# Shaping a minibinder against a PqqD family protein

The target is a PqqD family protein of the HPr-rel-A system from Pseudoduganella, or possibly one domain of it.

Target sequence: MWQLMPGQSLRYHTWDNEVYVLYNDMSGDTHMLDAAAIEVLTALASGPRDATQLAQSLQLDAGLDSARQLAELLSELLRLALIHTTAC

Starting binder: SLQELLANRLEMGIRLQEEGGKIFKVIITVNGIPYRYEFEIKGDTIKVRDLDTGEAEEKTKDEIVKVIRKKIPNVSERLLEKALDYIKEVYLSQ

Co-folded model of the target and the binder:
Amino acid sequence: MWQLMPGQSLRYHTWDNEVYVLYNDMSGDTHMLDAAAIEVLTALASGPRDATQLAQSLQLDAGLDSARQLAELLSELLRLALIHTTAC
Amino acid sequence: SLQELLANRLEMGIRLQEEGGKIFKVIITVNGIPYRYEFEIKGDTIKVRDLDTGEAEEKTKDEIVKVIRKKIPNVSERLLEKALDYIKEVYLSQ
């Protein structure tokens, strides 16, 4: 199950709907993210989801390329400390 | 659609860390290669320090974009300009 870091809000700013500026509430870092990252974070704001639930709610096709691309994005967001996994 | 967004990810990321006052640590990543800078707001100019070489220059926003573009040929001038505008906004809002 993927979820936003506890206490992380989704207050972001954009000038062009291509690049988004997001504040990391835990680290104090500011990240410039693309629209794909913001879409995934927005979906997680309503509650924890695994990759399958994310793909379904975001209307991704069932292709292996889409699943790989989503997994890579989730790994990036994890490294930025914007999301975490609950292994329970 | 998220599928199209996933296929068209930006090749470049920018991570900003406010150090305090008018100083920001900025990491620009292009094709997995990080370039590290420290920006200090000095009124109409910005002092930029390359944290890997120690070289420092004090220039206007537009001049800094050109300096960084010469060092990082694949950097998006548009994204860099937005990052510098954001830094000034944060500074001015204090």

All structures and effects described here come from a prediction model, not from measurement, and real binding may differ.

## The first helix and first strand

Round 1. Binder Leu2 lies against the target's Ala36, Glu39, Val40, Leu58 and Leu60, while Gly13 makes no lasting contact. What follows from Leu2 to Thr with Gly13 to Lys?

Result: The pair is favored by the calculation and becomes the baseline. Thr2 hydrogen-bonds to the target's Glu39, and Lys13 reaches its Glu76. A hydroxyl and a positive charge both suit acidic neighbors, so either replacement could be responsible.

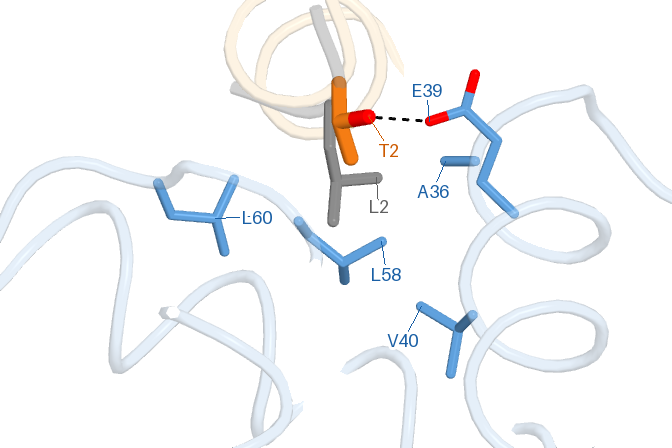
Leu2 to Thr near target Ala36, Glu39 and Leu58, with the old side chain gray, the new one orange and target residues blue. Here and below, any dashes link polar atoms that lie close in one sampled model; the text counts only contacts that most of the models share.

## Contacts along the helices and strand

Round 2. In the binder's third helix, Tyr86 rests on the target's Trp15, Val21 and Thr30. How does Tyr86 to Phe fare?

Result: Predicted binding is about the same, and the baseline stays. Phe86 keeps all three contacts, so the hydroxyl seems dispensable.

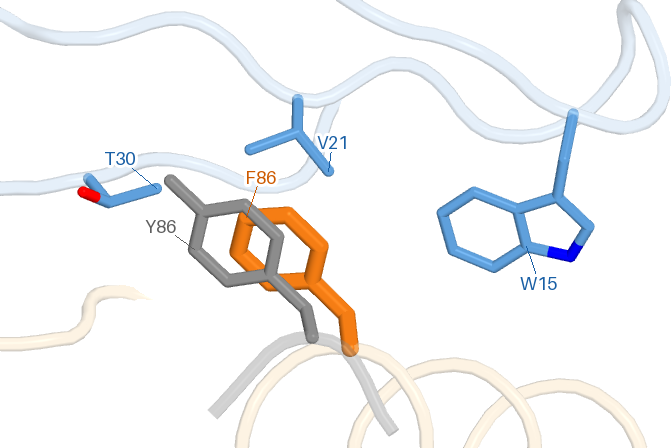
Tyr86 to Phe beside target Trp15, Val21 and Thr30.

Round 3. Binder Ile14 packs and pairs backbones with target Met32; Arg78, in the third helix, forms a salt bridge with target Glu18. What about Ile14 to Val plus Arg78 to Asn?

Result: This is a far poorer predicted binder. Val14 loses Met32 and only grazes Thr30, while Asn78 hydrogen-bonds to Glu18. Disrupted strand pairing may be the main cost.

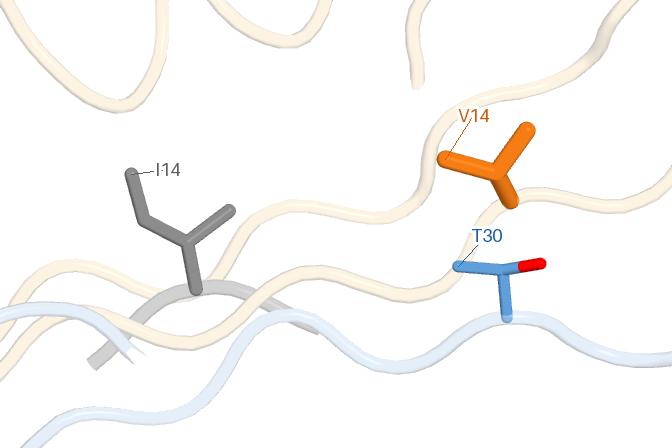
Ile14 to Val near target Thr30, with the old binder overlaid on the new pose.

Round 4. In the binder's first helix, Leu6 meets the target's Leu60, Gln69 and Leu73, and Ala7 brushes Gln69. How do Leu6 to Val and Ala7 to Ile perform?

Result: The calculation strongly disfavors them and finds no reliable pose. Valine may be too short for this patch, and both β-branched residues may strain the helix.

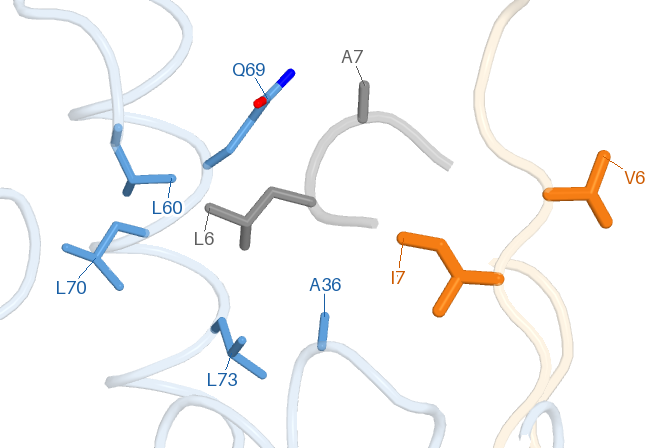
Leu6 to Val and Ala7 to Ile near target Leu60, Gln69 and Leu73, overlaid on the baseline pose.

Round 5. Binder Leu6 has those same partners, and Leu16 packs and pairs backbones with target Thr30. What comes of Leu6 to Asp with Leu16 to Met?

Result: Predicted binding is much poorer, and the placement is uncertain. A charge among the target's leucines is probably costly, although Met16 may contribute.

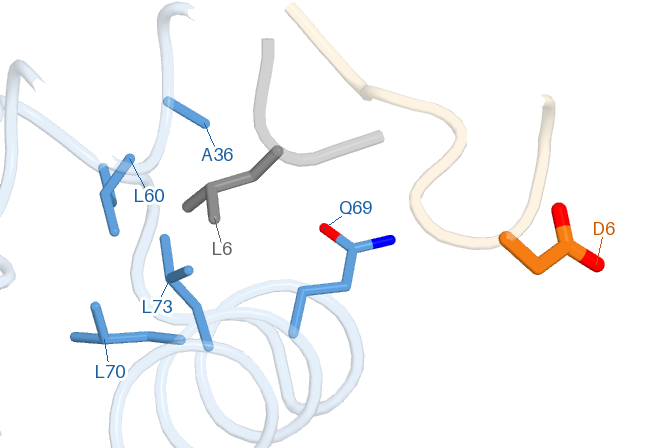
Leu6 to Asp near target Leu60, Leu70 and Leu73, overlaid on the baseline pose.

Round 6. Glu89, in the binder's third helix, just grazes target His13. What does Glu89 to Thr do?

Result: The calculation is indifferent, so the baseline stands. Thr89 has no persistent contact, suggesting a peripheral position.

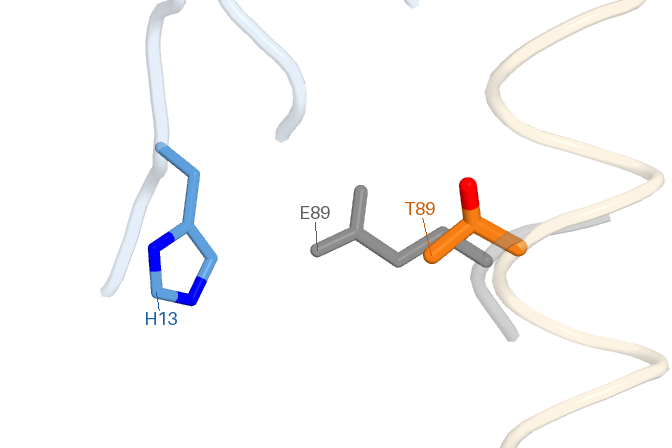
Glu89 to Thr near target His13.

Round 7. Lys13, on the binder's first strand, leans on target Glu76. How is Lys13 to Tyr received?

Result: It is heavily disfavored by the calculation, with no dependable pose. A rigid ring may not fit where a flexible, positive chain does.

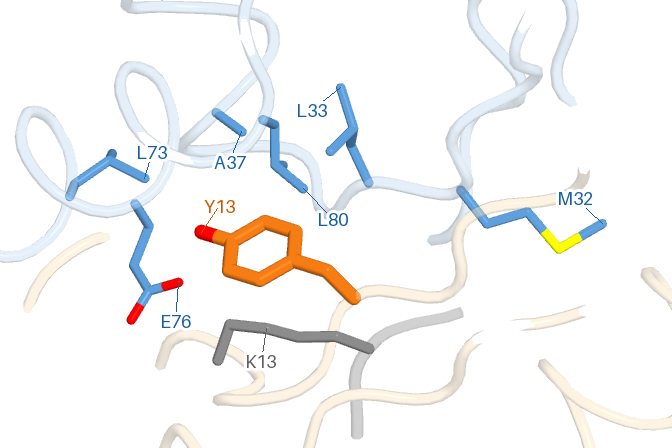
Lys13 to Tyr near target Leu33, Glu76 and Leu80.

Round 8. Binder Thr2 hydrogen-bonds to target Glu39 and touches Leu58 and Leu60; binder Tyr86 covers target Trp15, Val21 and Thr30. What happens with Thr2 to Ile and Tyr86 to Thr?

Result: The variant is a poorer predicted binder. Ile2 adds contact with Ala36 but cannot keep the hydrogen bond, and Thr86 no longer reaches Thr30. Either loss could matter.

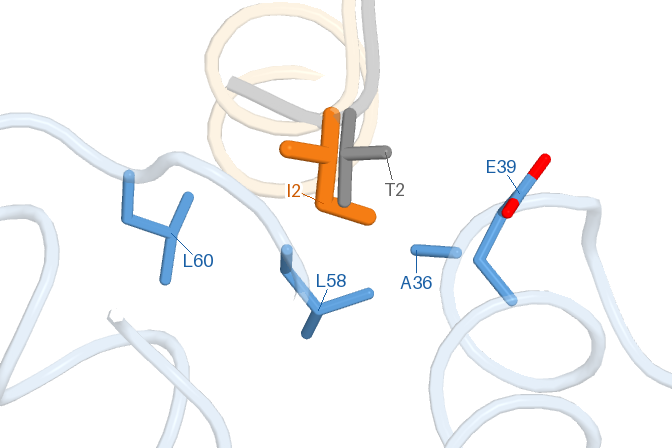
Thr2 to Ile among target Ala36, Glu39, Leu58 and Leu60.

Round 9. Arg9, in the loop after the binder's first helix, forms salt bridges with the target's Asp34 and Glu76 and touches Leu73. What is the effect of Arg9 to Gln?

Result: The calculation strongly disfavors it and cannot settle on a pose. This acidic spot appears to need arginine's charge, its reach or both.

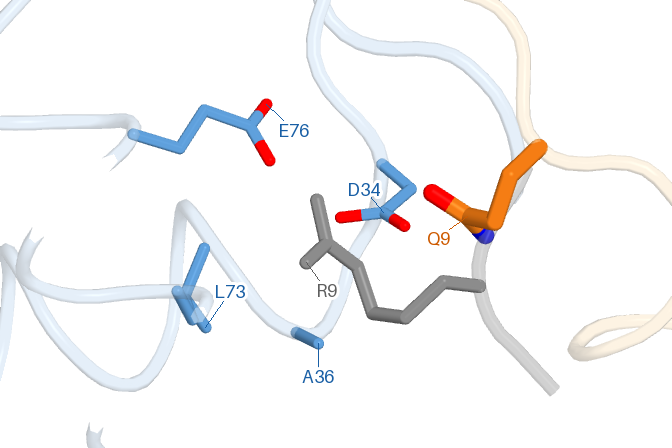
Arg9 to Gln near target Asp34, Leu73 and Glu76, overlaid on the baseline pose.

Round 10. Binder Leu16 meets target Thr30 through both backbone and side chain. How does Leu16 to Thr compare?

Result: It is disfavored by the calculation. The backbone hydrogen bond survives but the packing goes, so the larger nonpolar side chain probably contributes.

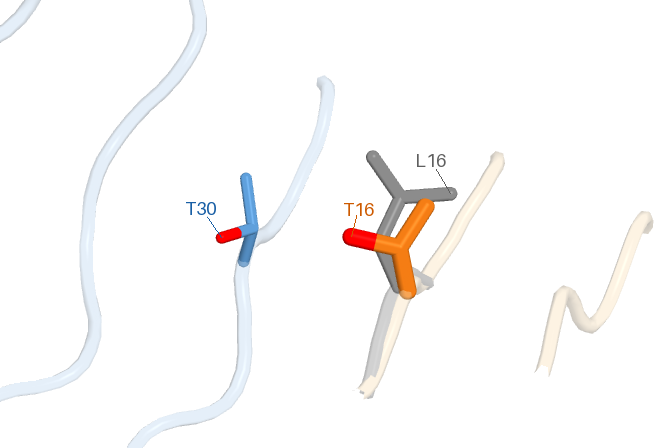
Leu16 to Thr beside target Thr30.

Round 11. Binder Ala7 skims target Gln69, and Leu10 packs against target Asp34, also bonding to it through the backbone. Where do Ala7 to Gln and Leu10 to Lys lead?

Result: They give a much poorer predicted binder. Gln7 still only skims Gln69, while Lys10 loses its hold on Asp34, the likelier cause. Evidently an opposite charge does not guarantee a salt bridge.

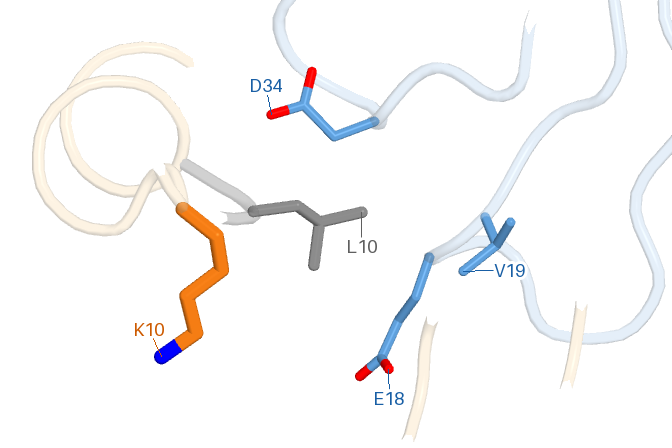
Leu10 to Lys near target Glu18, Val19 and Asp34.

Round 12. Binder Gln3 hydrogen-bonds to the target's Ser66 and Asp61 backbone; binder Lys82 touches target Trp15 and Val19 and forms a salt bridge with Asp16. What of Gln3 to Met with Lys82 to Gln?

Result: The pair is sharply disfavored by the calculation, leaving no trustworthy pose. Removing a polar group at one end of the interface and a charge at the other may loosen both.

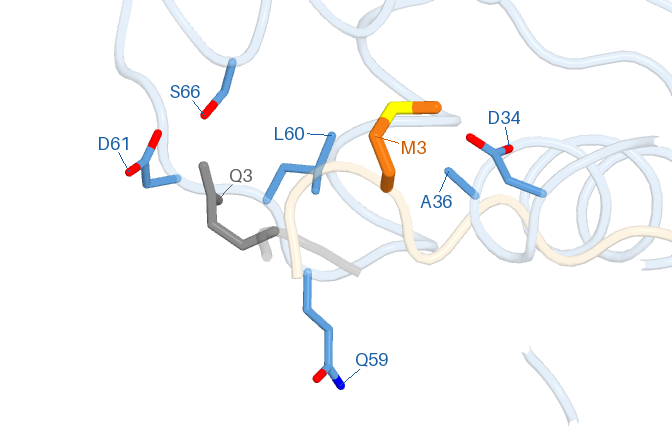
Gln3 to Met near target Asp61 and Ser66, overlaid on the baseline pose.

Round 13. Binder Leu6 sits against target Leu60, Gln69 and Leu73, while Glu11, on the first strand, has no regular partner. How do Leu6 to Met and Glu11 to Thr fare?

Result: This better predicted binder becomes the baseline. Met6 touches target Gln69, Leu70 and Leu73; Thr11 meets target Leu33 and hydrogen-bonds to Glu76. Binder Met12 now pairs backbones with target Met32. Flexible packing and one less negative charge near Glu76 may both help, but their shares are unknown.

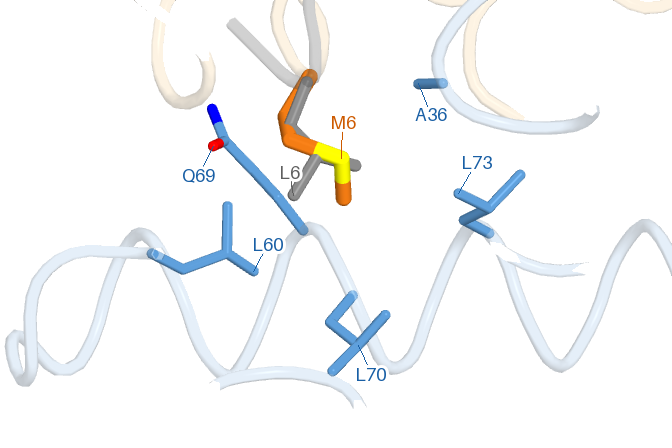
Leu6 to Met among target Leu60, Gln69, Leu70 and Leu73.

## The third helix and the loop

Round 14. Binder Tyr86 now hydrogen-bonds to target Thr30 and packs against it and Met32. What does Tyr86 to Ser bring?

Result: Predicted binding hardly changes, and the baseline is kept. Ser86 touches only target Trp15, but binder Arg9 regains its salt bridge with target Glu76, perhaps compensating. The ring appears optional.

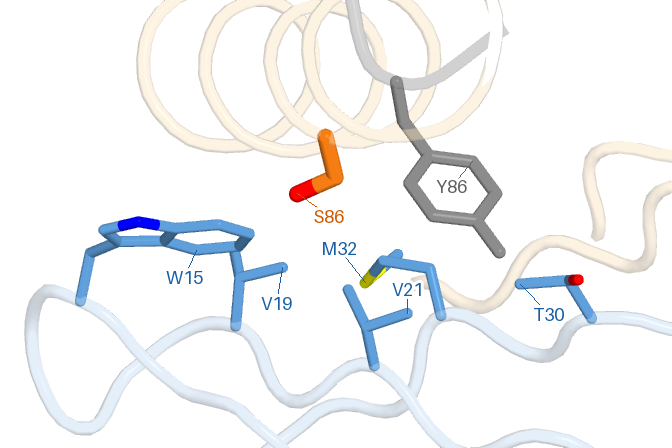
Tyr86 to Ser near target Trp15, Thr30 and Met32.

Round 15. Binder Arg9 forms a salt bridge with target Asp34 and touches Leu73; binder Lys13 lies along target Asp29, His31 and Leu80. What follows Arg9 to Trp with Lys13 to Asp?

Result: The calculation disfavors this by a wide margin. Trp9 packs against Glu72, Leu73 and Glu76, and Asp13 hydrogen-bonds to His31 but sits near the like-charged Asp29. Losing two positive charges and adding a negative one probably outweighs these contacts.

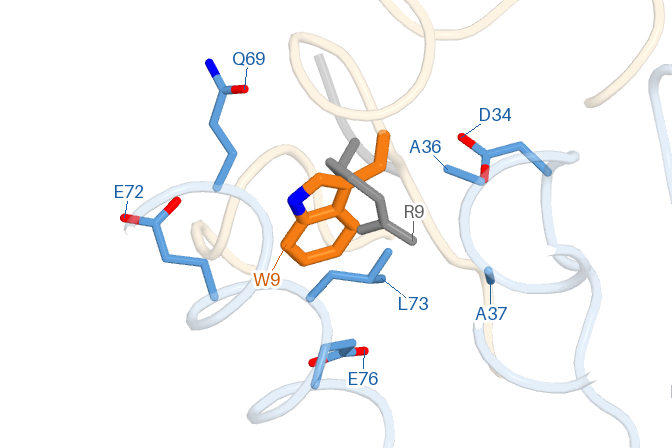
Arg9 to Trp near target Asp34, Glu72, Leu73 and Glu76.

Round 16. Leu79, in the binder's third helix, contacts target Val19 and Met32. How does Leu79 to Phe compare?

Result: Phe79 is favored by the calculation and joins the baseline. It keeps both contacts and extends to target Leu33 and Asp34, so the broader ring probably covers this partly nonpolar surface more fully.

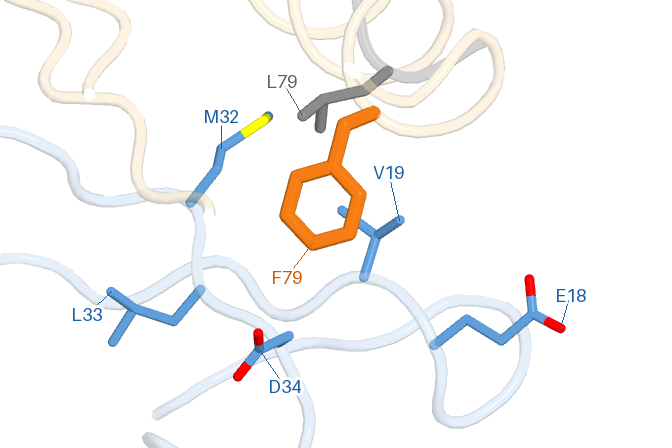
Leu79 to Phe among target Val19, Met32, Leu33 and Asp34.

Round 17. Binder Arg9 now forms a salt bridge with target Glu72 and touches Leu73; binder Tyr86 meets target Val21, Thr30 and Met32. What about Arg9 to Leu with Tyr86 to Asn?

Result: Predicted binding is far poorer. The binder shifts, with Leu9 on target Leu33 and Glu76, and Asn86 on Trp15 and Met32. Since position 86 tolerated serine, losing arginine is the likelier cause.

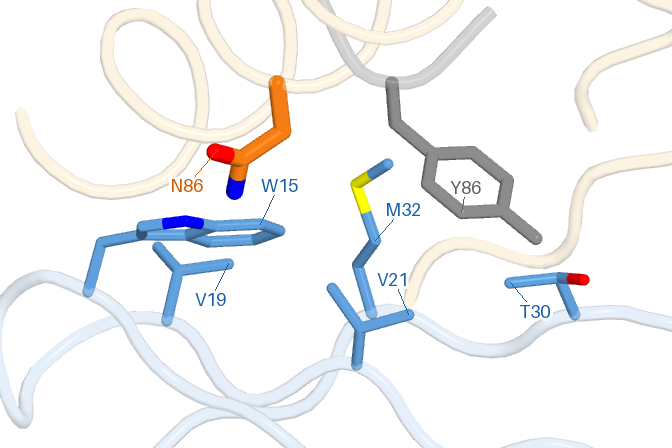
Tyr86 to Asn near target Trp15, Val21, Thr30 and Met32.

## The ends of the interface

Round 18. Binder Leu5 lies on target Asp34, Ala35 and Ala36; binder Arg78 forms salt bridges with target Asp16 and Glu18. What results from Leu5 to Met and Arg78 to Asn?

Result: The calculation has no clear preference, so the baseline remains. Met5 keeps both alanines, Asn78 hydrogen-bonds to both acids, and binder Lys82 gains a salt bridge with Asp16. This tolerance suggests that Val14 caused the drop in round 3, although the baseline differs.

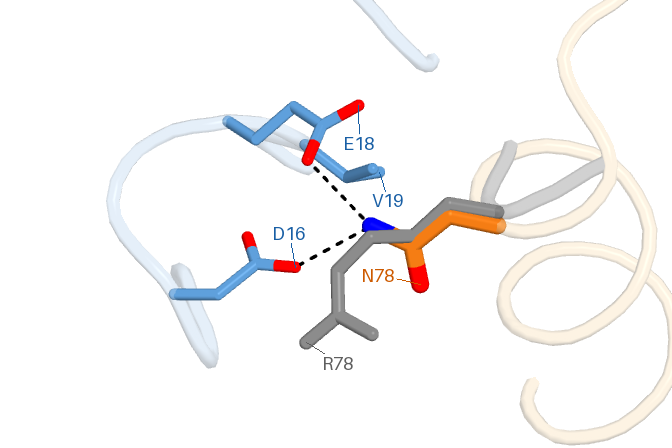
Arg78 to Asn near target Asp16, Glu18 and Val19.

Round 19. Binder Gln3 hydrogen-bonds to the target's Ser66 and Asp61 backbone. What does Gln3 to Glu do?

Result: It makes a poorer predicted binder. Both bonds disappear, and Glu3 ends up near target Glu39. Charge repulsion and the loss of an amide donor are plausible reasons.

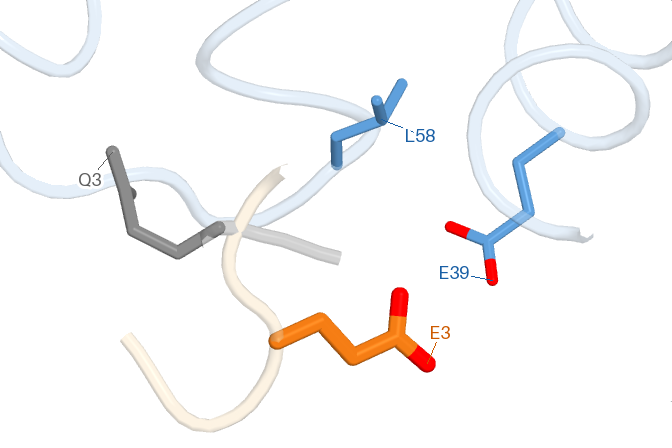
Gln3 to Glu near target Glu39 and Leu58, with the old binder overlaid on the new pose.

## What the target wants

The best design is the baseline from round 16, carrying Thr2, Met6, Thr11, Lys13 and Phe79. It is a far better predicted binder than the start, with a confidently modelled interface.

Final sequence: STQELMANRLTMKIRLQEEGGKIFKVIITVNGIPYRYEFEIKGDTIKVRDLDTGEAEEKTKDEIVKVIRKKIPNVSERFLEKALDYIKEVYLSQ

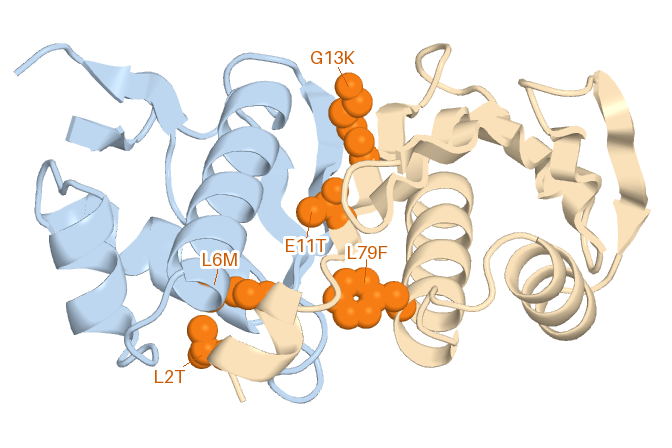
The final complex, with the target pale blue, the binder pale orange and side chains that differ from the start as orange spheres.

The predictions favor nonpolar packing bordered by polar and positive groups. Binder position 6 suits methionine or leucine against the target's helical patch around Leu73, and position 79 suits phenylalanine over target Val19 and Met32. The binder's first strand should keep its backbone pairing with target Thr30 and Met32, along with Leu10, Ile14 and Leu16.

Facing the target's acids, the calculation favors keeping Arg9 and Lys13. It also favors Gln3's amide and designs with hydrogen-bonding threonines at 2 and 11, though each threonine arrived with another replacement. Binder positions 5, 78, 86 and 89 look more forgiving. The predictions argue against negative charges at 3, 6 or 13, an aromatic ring at 13, shorter side chains at 6, 14 or 16, and giving up the arginine at 9.